Q: The target is a prealbumin-like fold domain-containing protein from Bacillaceae, with the sequence: EKVTGQFEIVKVDAEDETKVLSDAEFEVYKDGKKVDTLRTDKTGKVISQKLEPGTYTLKETKAPQGYKLLKEEIEVVVEADKVVEVQIENAKEL

The starting nanobody, numbered sequentially along its chain, is: QVQLVESGGGLVQAGGSLRLSCAASRSIFSISLMGWYRQAPGKQRELVADISIDGSTNYADSVKGRFTIARDNAKNTAYLQMNSLKPEDTAVYYCNAVWEGESRIRLWGQGTQVTVSS

Modelled complex:
């Protein structure tokens, strides 16, 4: 019990970090297996469930309205009793 | 894929040295900036040092002359050499890296404790 950590996703506009982006969706994978789906809230944030320490892969599956989908997958290392912050700054669609 | 793996840290006596590492994965995005911030209990997170892809460095005044940041662009790894450590340097040190392409990804490490005993 208690050997868990979390990560938090923060989504903002690439040209204006004060502009938060809601409704971005991410799939979370561990060892190739999906373990969660996350959606940013009205503050542009979402915190993961409590996770066993280890390396997780994040894949953006839905971009905020009017923004380009992030093409790169992100690997985040979760450690016990810590919250790792991931800030993703999306570019607007042309 | 973008990934950040940090290592280093620990307990050291005043006057000692530690070296922190931060390895960033290769991606189609360029890594424009790598560096460290630190946060001591009851204090705000502060920049310690960073280094841009062109080699330009920036240091907090409190660490100038004692800490050196370097970057191996072929390995996408940054190093923070911390010399002449003082008890005031005690903090959790967070690696930070910025990948830039069409979008920007800022990733923070989970932090490593550096404790300097007197």
């Amino acid at each position: 019990e208690k050997v868990t950590g979390q990560f938090e996703i923060v989504k903002v506009d690439a040209e204006d970090e004060t502009k938060v982006l809601s409704d971005a969706e991410f799939e979370v994978y561990k060892d190739g297996k999906k373990v969660d789906t996350l959606r940013t809230d009205k503050t542009g944030k979402v915190i993961s469930q409590k996770l066993e320490p280890g390396t997780y892969t994040l894949k953006e599956t839905k971009a905020p309205q009017g923004y380009k989908l992030l093409k790169e997958e992100i690997e985040v290392v979760v450690e016990a009793d810590k919250v790792v912050e991931v800030q993703i700054e999306n570019a607007k669609e042309l | 894929q973008v990934q950040l793996v940090e290592s280093g840290g620990g307990l050291v006596q005043a006057g000692g040295s530690l070296r922190l590492s931060c390895a960033a994965s290769r991606s189609i995005f360029s890594i424009s900036l790598m560096g460290w911030y630190r946060q001591a209990p009851g204090k705000q997170r502060e920049l310690v040092a960073d280094i841009s892809i062109d080699g330009s460095t920036n240091y907090a005044d409190s660490v100038k002359g004692r800490f050196t940041i370097a970057r191996d662009n072929a390995k996408n790894t940054a190093y923070l050499q911390m010399n002449s450590l003082k008890p005031e340097d005690t903090a959790v040190y967070y690696c930070n890296a910025v990948w830039e392409g069409e979008s920007r990804i800022r990733l923070w490490g989970q932090g490593t404790q550096v404790t300097v005993s007197s």

A: Every structure and binding outcome here is a prediction from a computed interface, not a measurement.

Q: Does R104K+R106P improve the binder's affinity for the target?

A: No, predicted affinity drops sharply. In the binder's CDR3, Arg104 forms a salt bridge with target Glu89 and hydrogen-bonds to the backbone of Ala14. Arg106 bridges to target Glu17 and Glu89, and both arginines pair with the target backbone. The variant has no reliable pose. Proline lacks both a charge and a backbone NH, which makes it the likelier cause, though the shorter lysine may contribute. The starting design remains the template, the best so far, on which the next step builds.

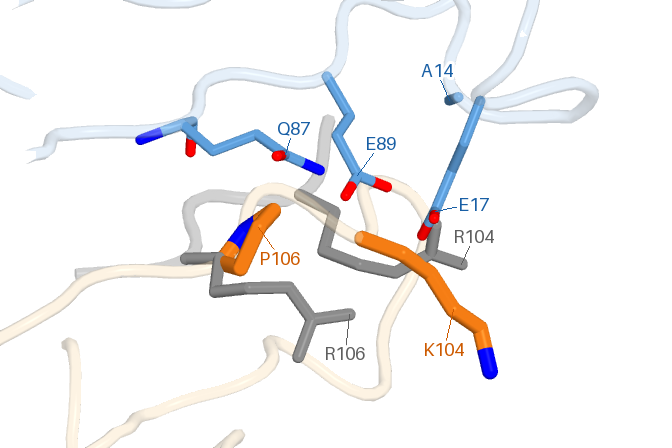
R104K+R106P laid onto the template's pose near target Ala14, Glu17, Gln87 and Glu89, with old side chains gray, new ones orange and target residues blue. The close-ups each come from a single predicted structure, whose polar contacts are dashed; some don't hold up in repeat predictions, and the text doesn't count them.

Q: What does G101S+S103G do to the strength of the complex?

A: It weakens it, in the prediction. Binder Gly101 has no steady contact, while Ser103 hydrogen-bonds to the backbone of target Ala91. Losing that hydroxyl or changing the loop's flexibility could matter, but the variant's placement is too uncertain to tell.

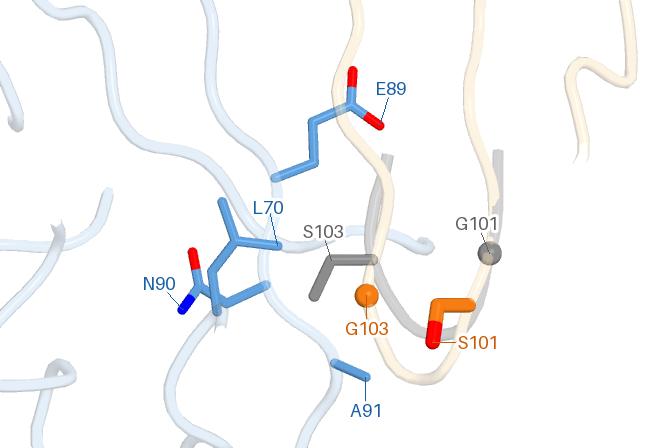
G101S+S103G near target Leu70, Glu89, Asn90 and Ala91.

Q: Is F29N+S103F a help, a hindrance or neither for binding?

A: A predicted hindrance. Phe29, in the binder's CDR1, rests against target Leu70 and Glu72. The pair trades that ring for a small polar group and replaces the hydrogen-bonding Ser103 with a bulky ring. No dependable pose emerges, and either change could be responsible.

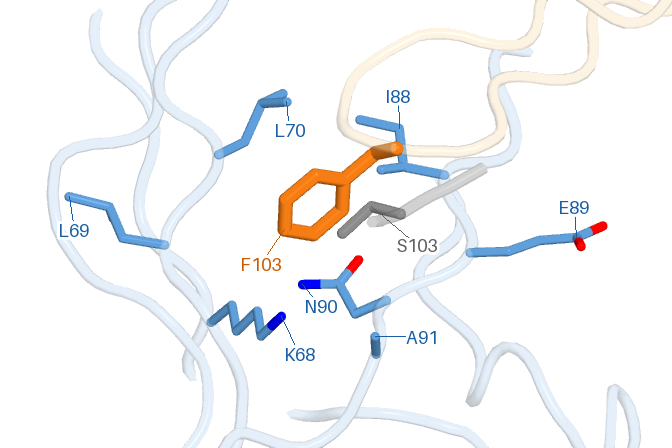
S103F near target Lys68, Leu70, Asn90 and Ala91.

Q: Might the S27N+R106T variant bind more poorly?

A: Yes, much poorer binding is expected. Binder Ser27 only grazes target Glu72, so it has little to lose. Threonine at 106, however, is short and neutral and cannot replace the salt bridges to target Glu17 and Glu89. That is the more plausible reason the model finds no convincing pose.

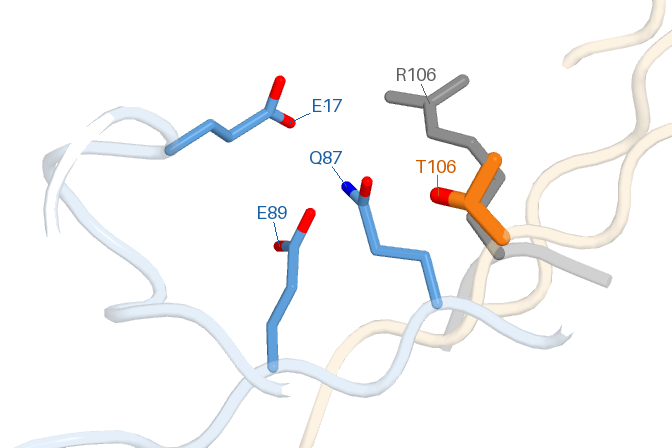
R106T near target Glu17, Gln87 and Glu89.

Q: Does F29L+R106K raise affinity?

A: Yes, predicted affinity improves. Binder Lys106 keeps both salt bridges and the backbone hydrogen bond to target Gln87, and also lies against Glu89. Leu29 still touches target Glu72 but loses Leu70. A long, positive side chain seems to be what suits position 106, although the gain cannot be assigned to either substitution. This variant becomes the template.

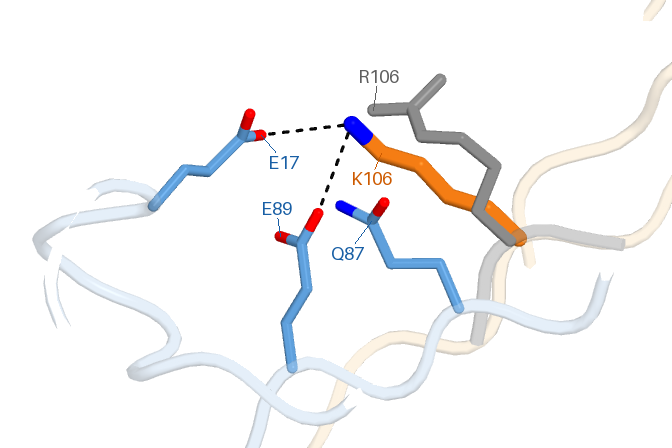
R106K near target Glu17, Gln87 and Glu89.

Q: How does I28W+S103N affect the strength of the complex?

A: It is predicted to strengthen it. Where binder Ser103 bonded only to the backbone of target Ala91, Asn103 reaches the backbones of Lys68, Leu69 and Ala91 and nestles against Asn90. An amide can both donate and accept hydrogen bonds, which suits exposed backbone. Neither the template's Ile28 nor the new Trp28 holds a steady contact, so asparagine is the likelier source of the gain. Both are carried forward.

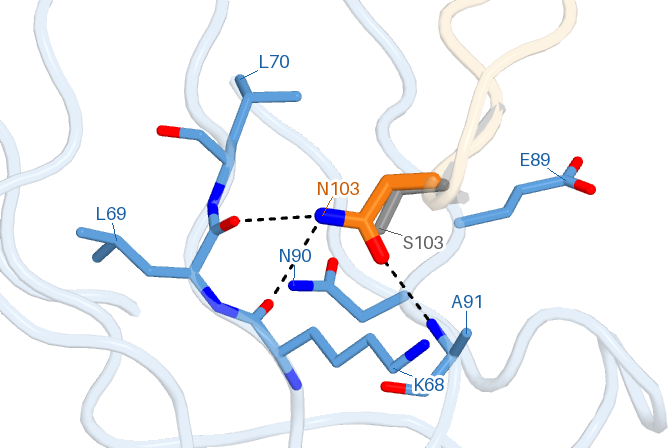
S103N near target Lys68, Leu69, Asn90 and Ala91.

Q: What is the verdict on N103S+L107W?

A: A large hindrance, by the prediction. Returning to serine gives up the amide that bonded to three target residues. Binder Leu107 sits against target Ile74 and Val86, and tryptophan needs more room there. With no trustworthy pose, the two effects cannot be separated.

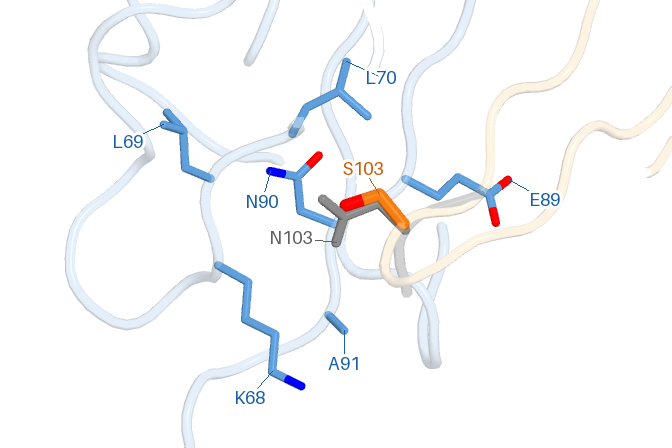
N103S near target Lys68, Leu69, Asn90 and Ala91.

Q: Should N103E+I105R be expected to bind more poorly?

A: Yes, the prediction is far poorer, with no settled pose. Binder Ile105 lies on target Leu70 and Ile74, a hydrophobic patch that probably accommodates a charged arginine badly. Glutamate at 103 also lacks the side-chain hydrogen-bond donor that asparagine offers the target backbone.

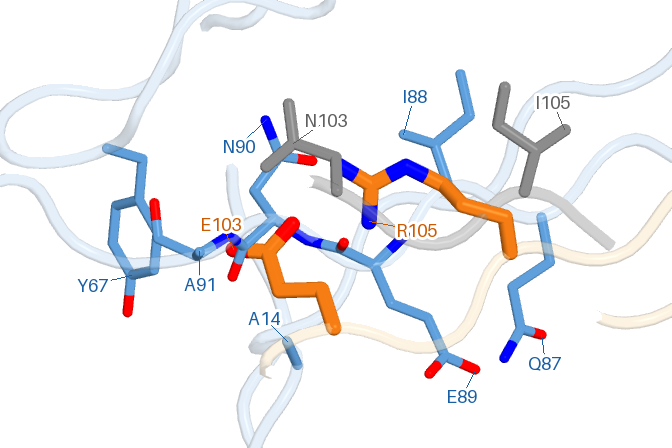
N103E+I105R laid onto the template's pose near target Tyr67, Ile88, Glu89 and Ala91.

Q: Is affinity improved by E102D+N103Y+K106N+L107T?

A: No, computed affinity falls steeply, and the binder cannot be placed reliably. The substitutions shorten binder Glu102, which bridges to target Lys68 and Lys71, and replace the amide at 103. They also remove the charge at 106 and reduce the hydrophobic surface at 107. Any of these could contribute.

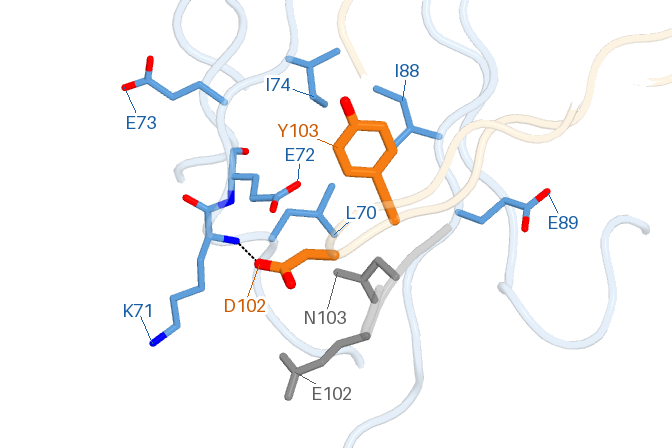
E102D+N103Y near target Leu70, Lys71, Glu72 and Glu89.

Q: What does E102D+N103H do to the complex?

A: It weakens it greatly in the model. Binder Asp102 keeps the salt bridge to target Lys68 but loses Lys71, presumably through its shorter reach. His103 retains the backbone hydrogen bonds and touches more of the target, including Leu69 and Leu70. These contacts do not readily explain so large a drop, and they show that extra contact need not mean a better prediction.

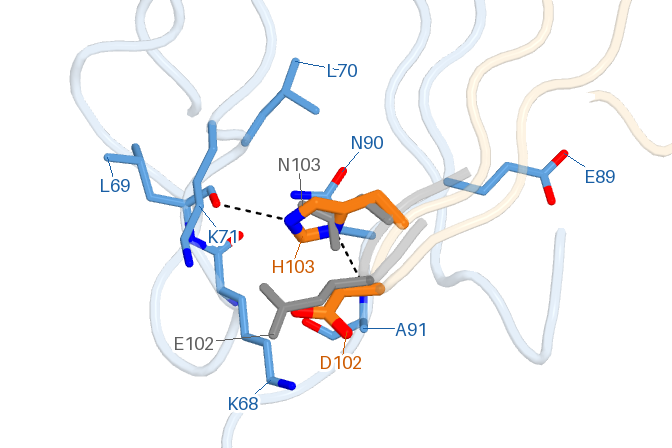
E102D+N103H near target Lys68, Leu69, Lys71 and Ala91.

Q: Does L29H+E102L help, hinder or do neither?

A: It is predicted to hinder considerably. Binder His29 adds a hydrogen bond to target Glu72, and Asn103 gains contact with Leu70. But Leu102 only brushes target Lys68 and Ala91, with both salt bridges gone, and framework Gln110 loses its hydrogen bond to target Glu79. The missing negative charge at 102 probably outweighs the gains.

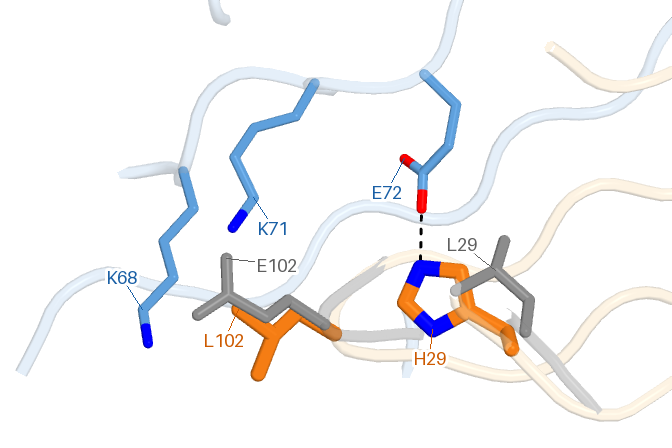
L29H+E102L near target Lys68, Lys71 and Glu72.

Q: Might L29Y+N103I bind more poorly?

A: Yes, far weaker binding is expected, and the pose is uncertain. Isoleucine's side chain cannot make the hydrogen bonds that binder Asn103 makes to the target backbone. Tyrosine also adds bulk where Leu29 meets target Glu72, though the similar phenylalanine fitted in the starting design, so suspicion falls more on 103.

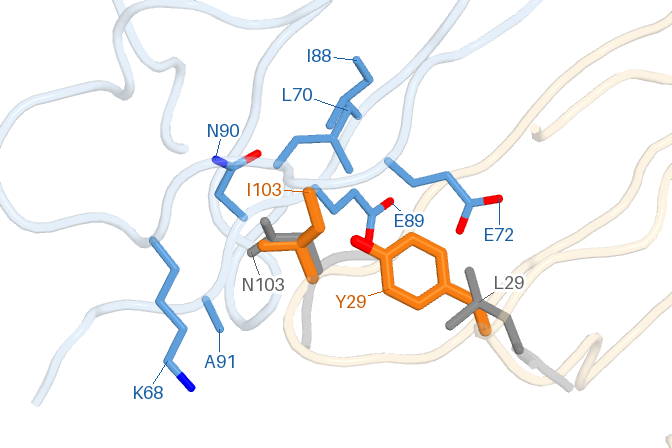
L29Y+N103I near target Lys68, Leu70, Glu72 and Ala91.

Q: Does E102P+L107N improve affinity?

A: No, predicted affinity drops a long way. Proline removes the binder's charge facing target Lys68 and Lys71 and constrains the loop. Asparagine puts a polar group where Leu107 covered target Ile74 and Val86. Both look like poor matches, and no credible pose results.

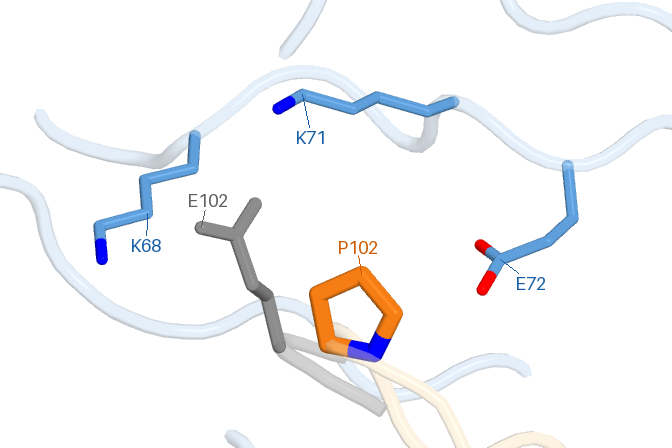
E102P near target Lys68, Lys71 and Glu72.

Q: What happens to the strength of the complex with L29V+R104L?

A: It is much reduced in the prediction, which leaves the pose unresolved. Leucine can supply neither binder Arg104's salt bridge to target Glu89 nor its hydrogen bond to the Ala14 backbone. That seems a greater loss than trimming Leu29, which touches only target Glu72.

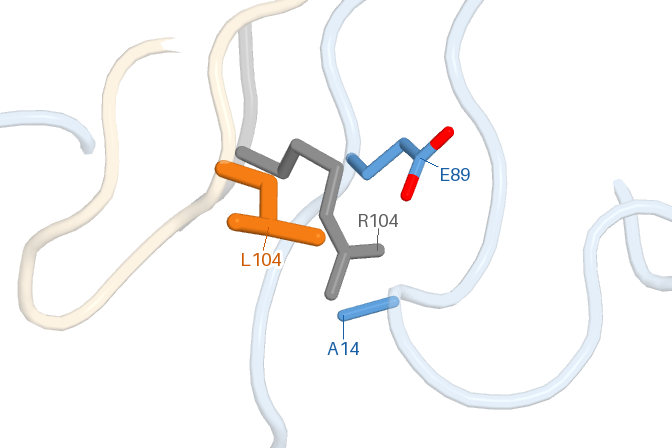
R104L near target Ala14 and Glu89.

Q: Is N103D+I105L a help or a hindrance, or neither?

A: A major predicted hindrance, although both substitutions preserve size. Aspartate exchanges binder Asn103's donor group for a negative charge, which may sit badly beside backbone carbonyls. Leucine branches differently from Ile105 and may fit target Leu70 and Ile74 less well. Without a dependable pose, both remain conjecture.

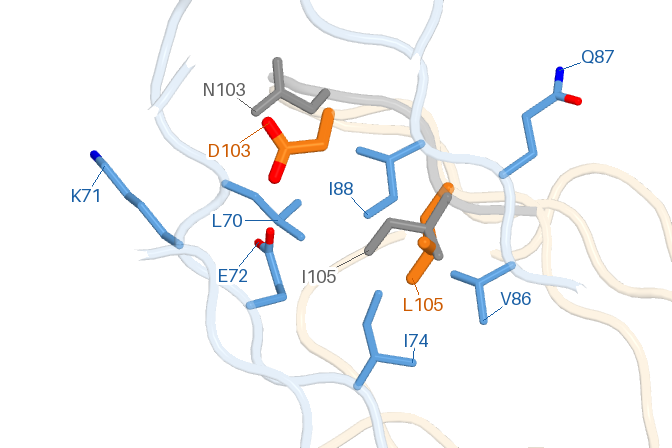
N103D+I105L laid onto the template's pose near target Leu70, Ile74, Val86 and Ile88.

Q: Would N103K+R104L be expected to bind more poorly?

A: Yes, much more poorly, with no clear modelled pose. Binder Arg104 again gives way to leucine, and a positive charge placed one residue earlier does not rescue the design. Lys103 may be badly positioned to take over at target Glu89, and it sacrifices asparagine's amide too.

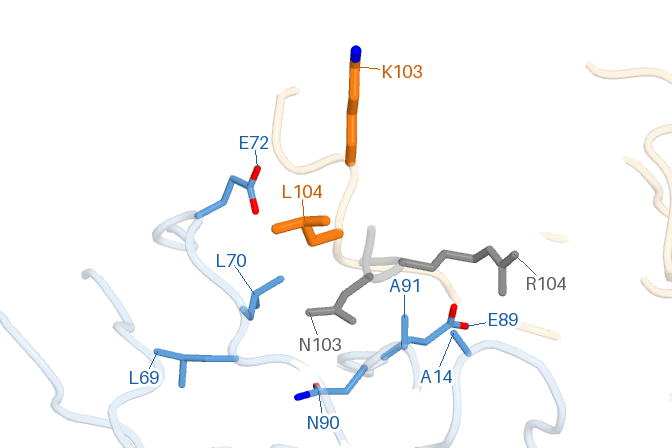
N103K+R104L near target Ala14, Leu69, Glu89 and Ala91.

Q: Does affinity rise with L33K+N103A+R104G+K106R?

A: No, it is predicted to fall heavily, and no reliable pose is found. Binder Leu33 has no steady target contact, and arginine at 106 formed salt bridges in the starting design. The likelier causes are stripping the polar side chains from 103 and 104, which hold the target's backbone and Glu89.

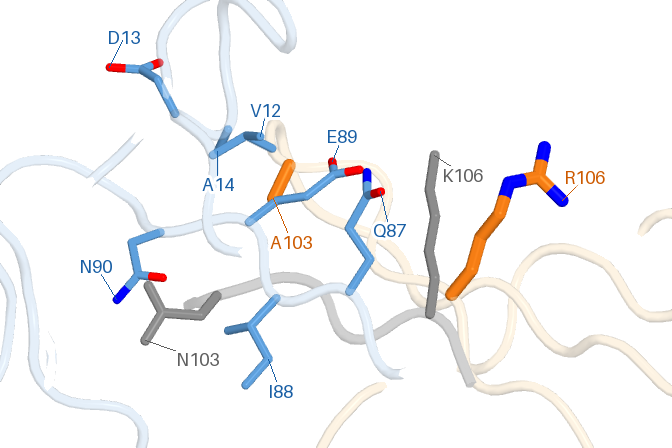
N103A+K106R laid onto the template's pose near target Ala14, Gln87, Glu89 and Asn90.

Q: What does W28I+L29F+N103G+L107W do to the strength of the complex?

A: It strengthens it in the model, and the pose shifts. Binder Trp107 keeps contact with target Val86, gives up Ile74, and adds a hydrogen bond to the Glu75 backbone, something leucine's side chain cannot do. Gly103 loses asparagine's bonds and only skims the target. Ile28 grazes target Glu75, and Phe29 has no steady contact.

In the framework, binder Gln3 gains contacts with target Val77 and Glu79, while Gln1 stops resting on Glu75 and Val2 lets go of Glu73 and Ile74. Trp107 and Gly103 each appeared earlier in a variant predicted to be weaker, so their value probably depends on context. Perhaps glycine lets the loop adjust around the larger ring. All four substitutions enter the template.

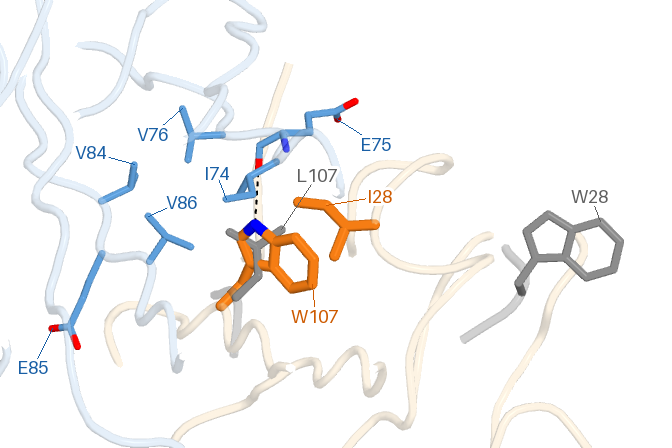
W28I+L107W near target Ile74, Glu75, Val76 and Val86.

Q: What is the verdict on S27L+G103R+R104Y+I105L?

A: A severe predicted hindrance, without a convincing pose. Binder Ser27 now hydrogen-bonds to target Glu75, which leucine's side chain cannot do. Arginine may crowd position 103, tyrosine removes the charge facing target Glu89, and Leu105 reshapes the contact with Leu70 and Ile74. None can be singled out, and the template stands.

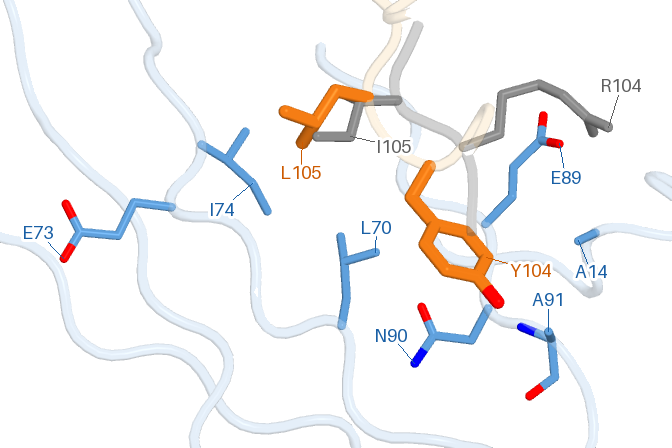
R104Y+I105L laid onto the template's pose near target Ala14, Leu70, Ile74 and Glu89.

Q: Which design is best overall?

A: The one produced by W28I+L29F+N103G+L107W. With positions 28 and 29 restored, it differs from the start only by S103G+R106K+L107W. It is predicted to bind far better than the start, with a confidently modelled interface.

Its sequence is: QVQLVESGGGLVQAGGSLRLSCAASRSIFSISLMGWYRQAPGKQRELVADISIDGSTNYADSVKGRFTIARDNAKNTAYLQMNSLKPEDTAVYYCNAVWEGEGRIKWWGQGTQVTVSS

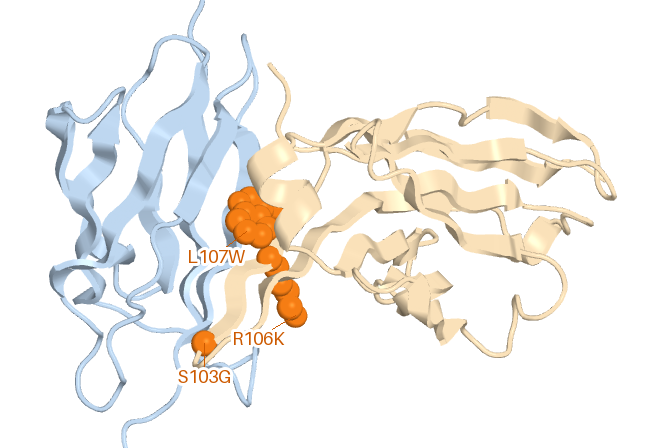
The final complex, with the target pale blue, the binder pale orange and side chains that differ from the start as orange spheres.

Q: What does this target want from a binder?

A: The predictions favor a CDR3 that pairs with the target's strand at Gln87 and Glu89 and matches the charges around it. That means glutamate at binder position 102 for target Lys68, arginine at 104 for Glu89 and the Ala14 backbone, and lysine or arginine at 106 for Glu17 and Glu89. Between the charges, they favor isoleucine at 105 on target Leu70 and Ile74, and a hydrophobic residue at 107 on Val86.

Positions 103 and 107 appear linked: asparagine does well with leucine, and glycine with tryptophan does best, alongside Ile28 and Phe29. In that pose, binder Ser25 and Ser27 hydrogen-bond to target Glu75, Trp99 rests on Glu72, and framework Gln1, Val2, Gln3 and Gln110 extend the interface.

Every step changed several residues, so advice on any single position is an inference. Still, the predictions disfavor removing the charges at 102, 104 or 106, putting proline in this stretch, placing bulky or charged residues at 103, and setting charged or small polar side chains against the hydrophobic patch at 105 and 107.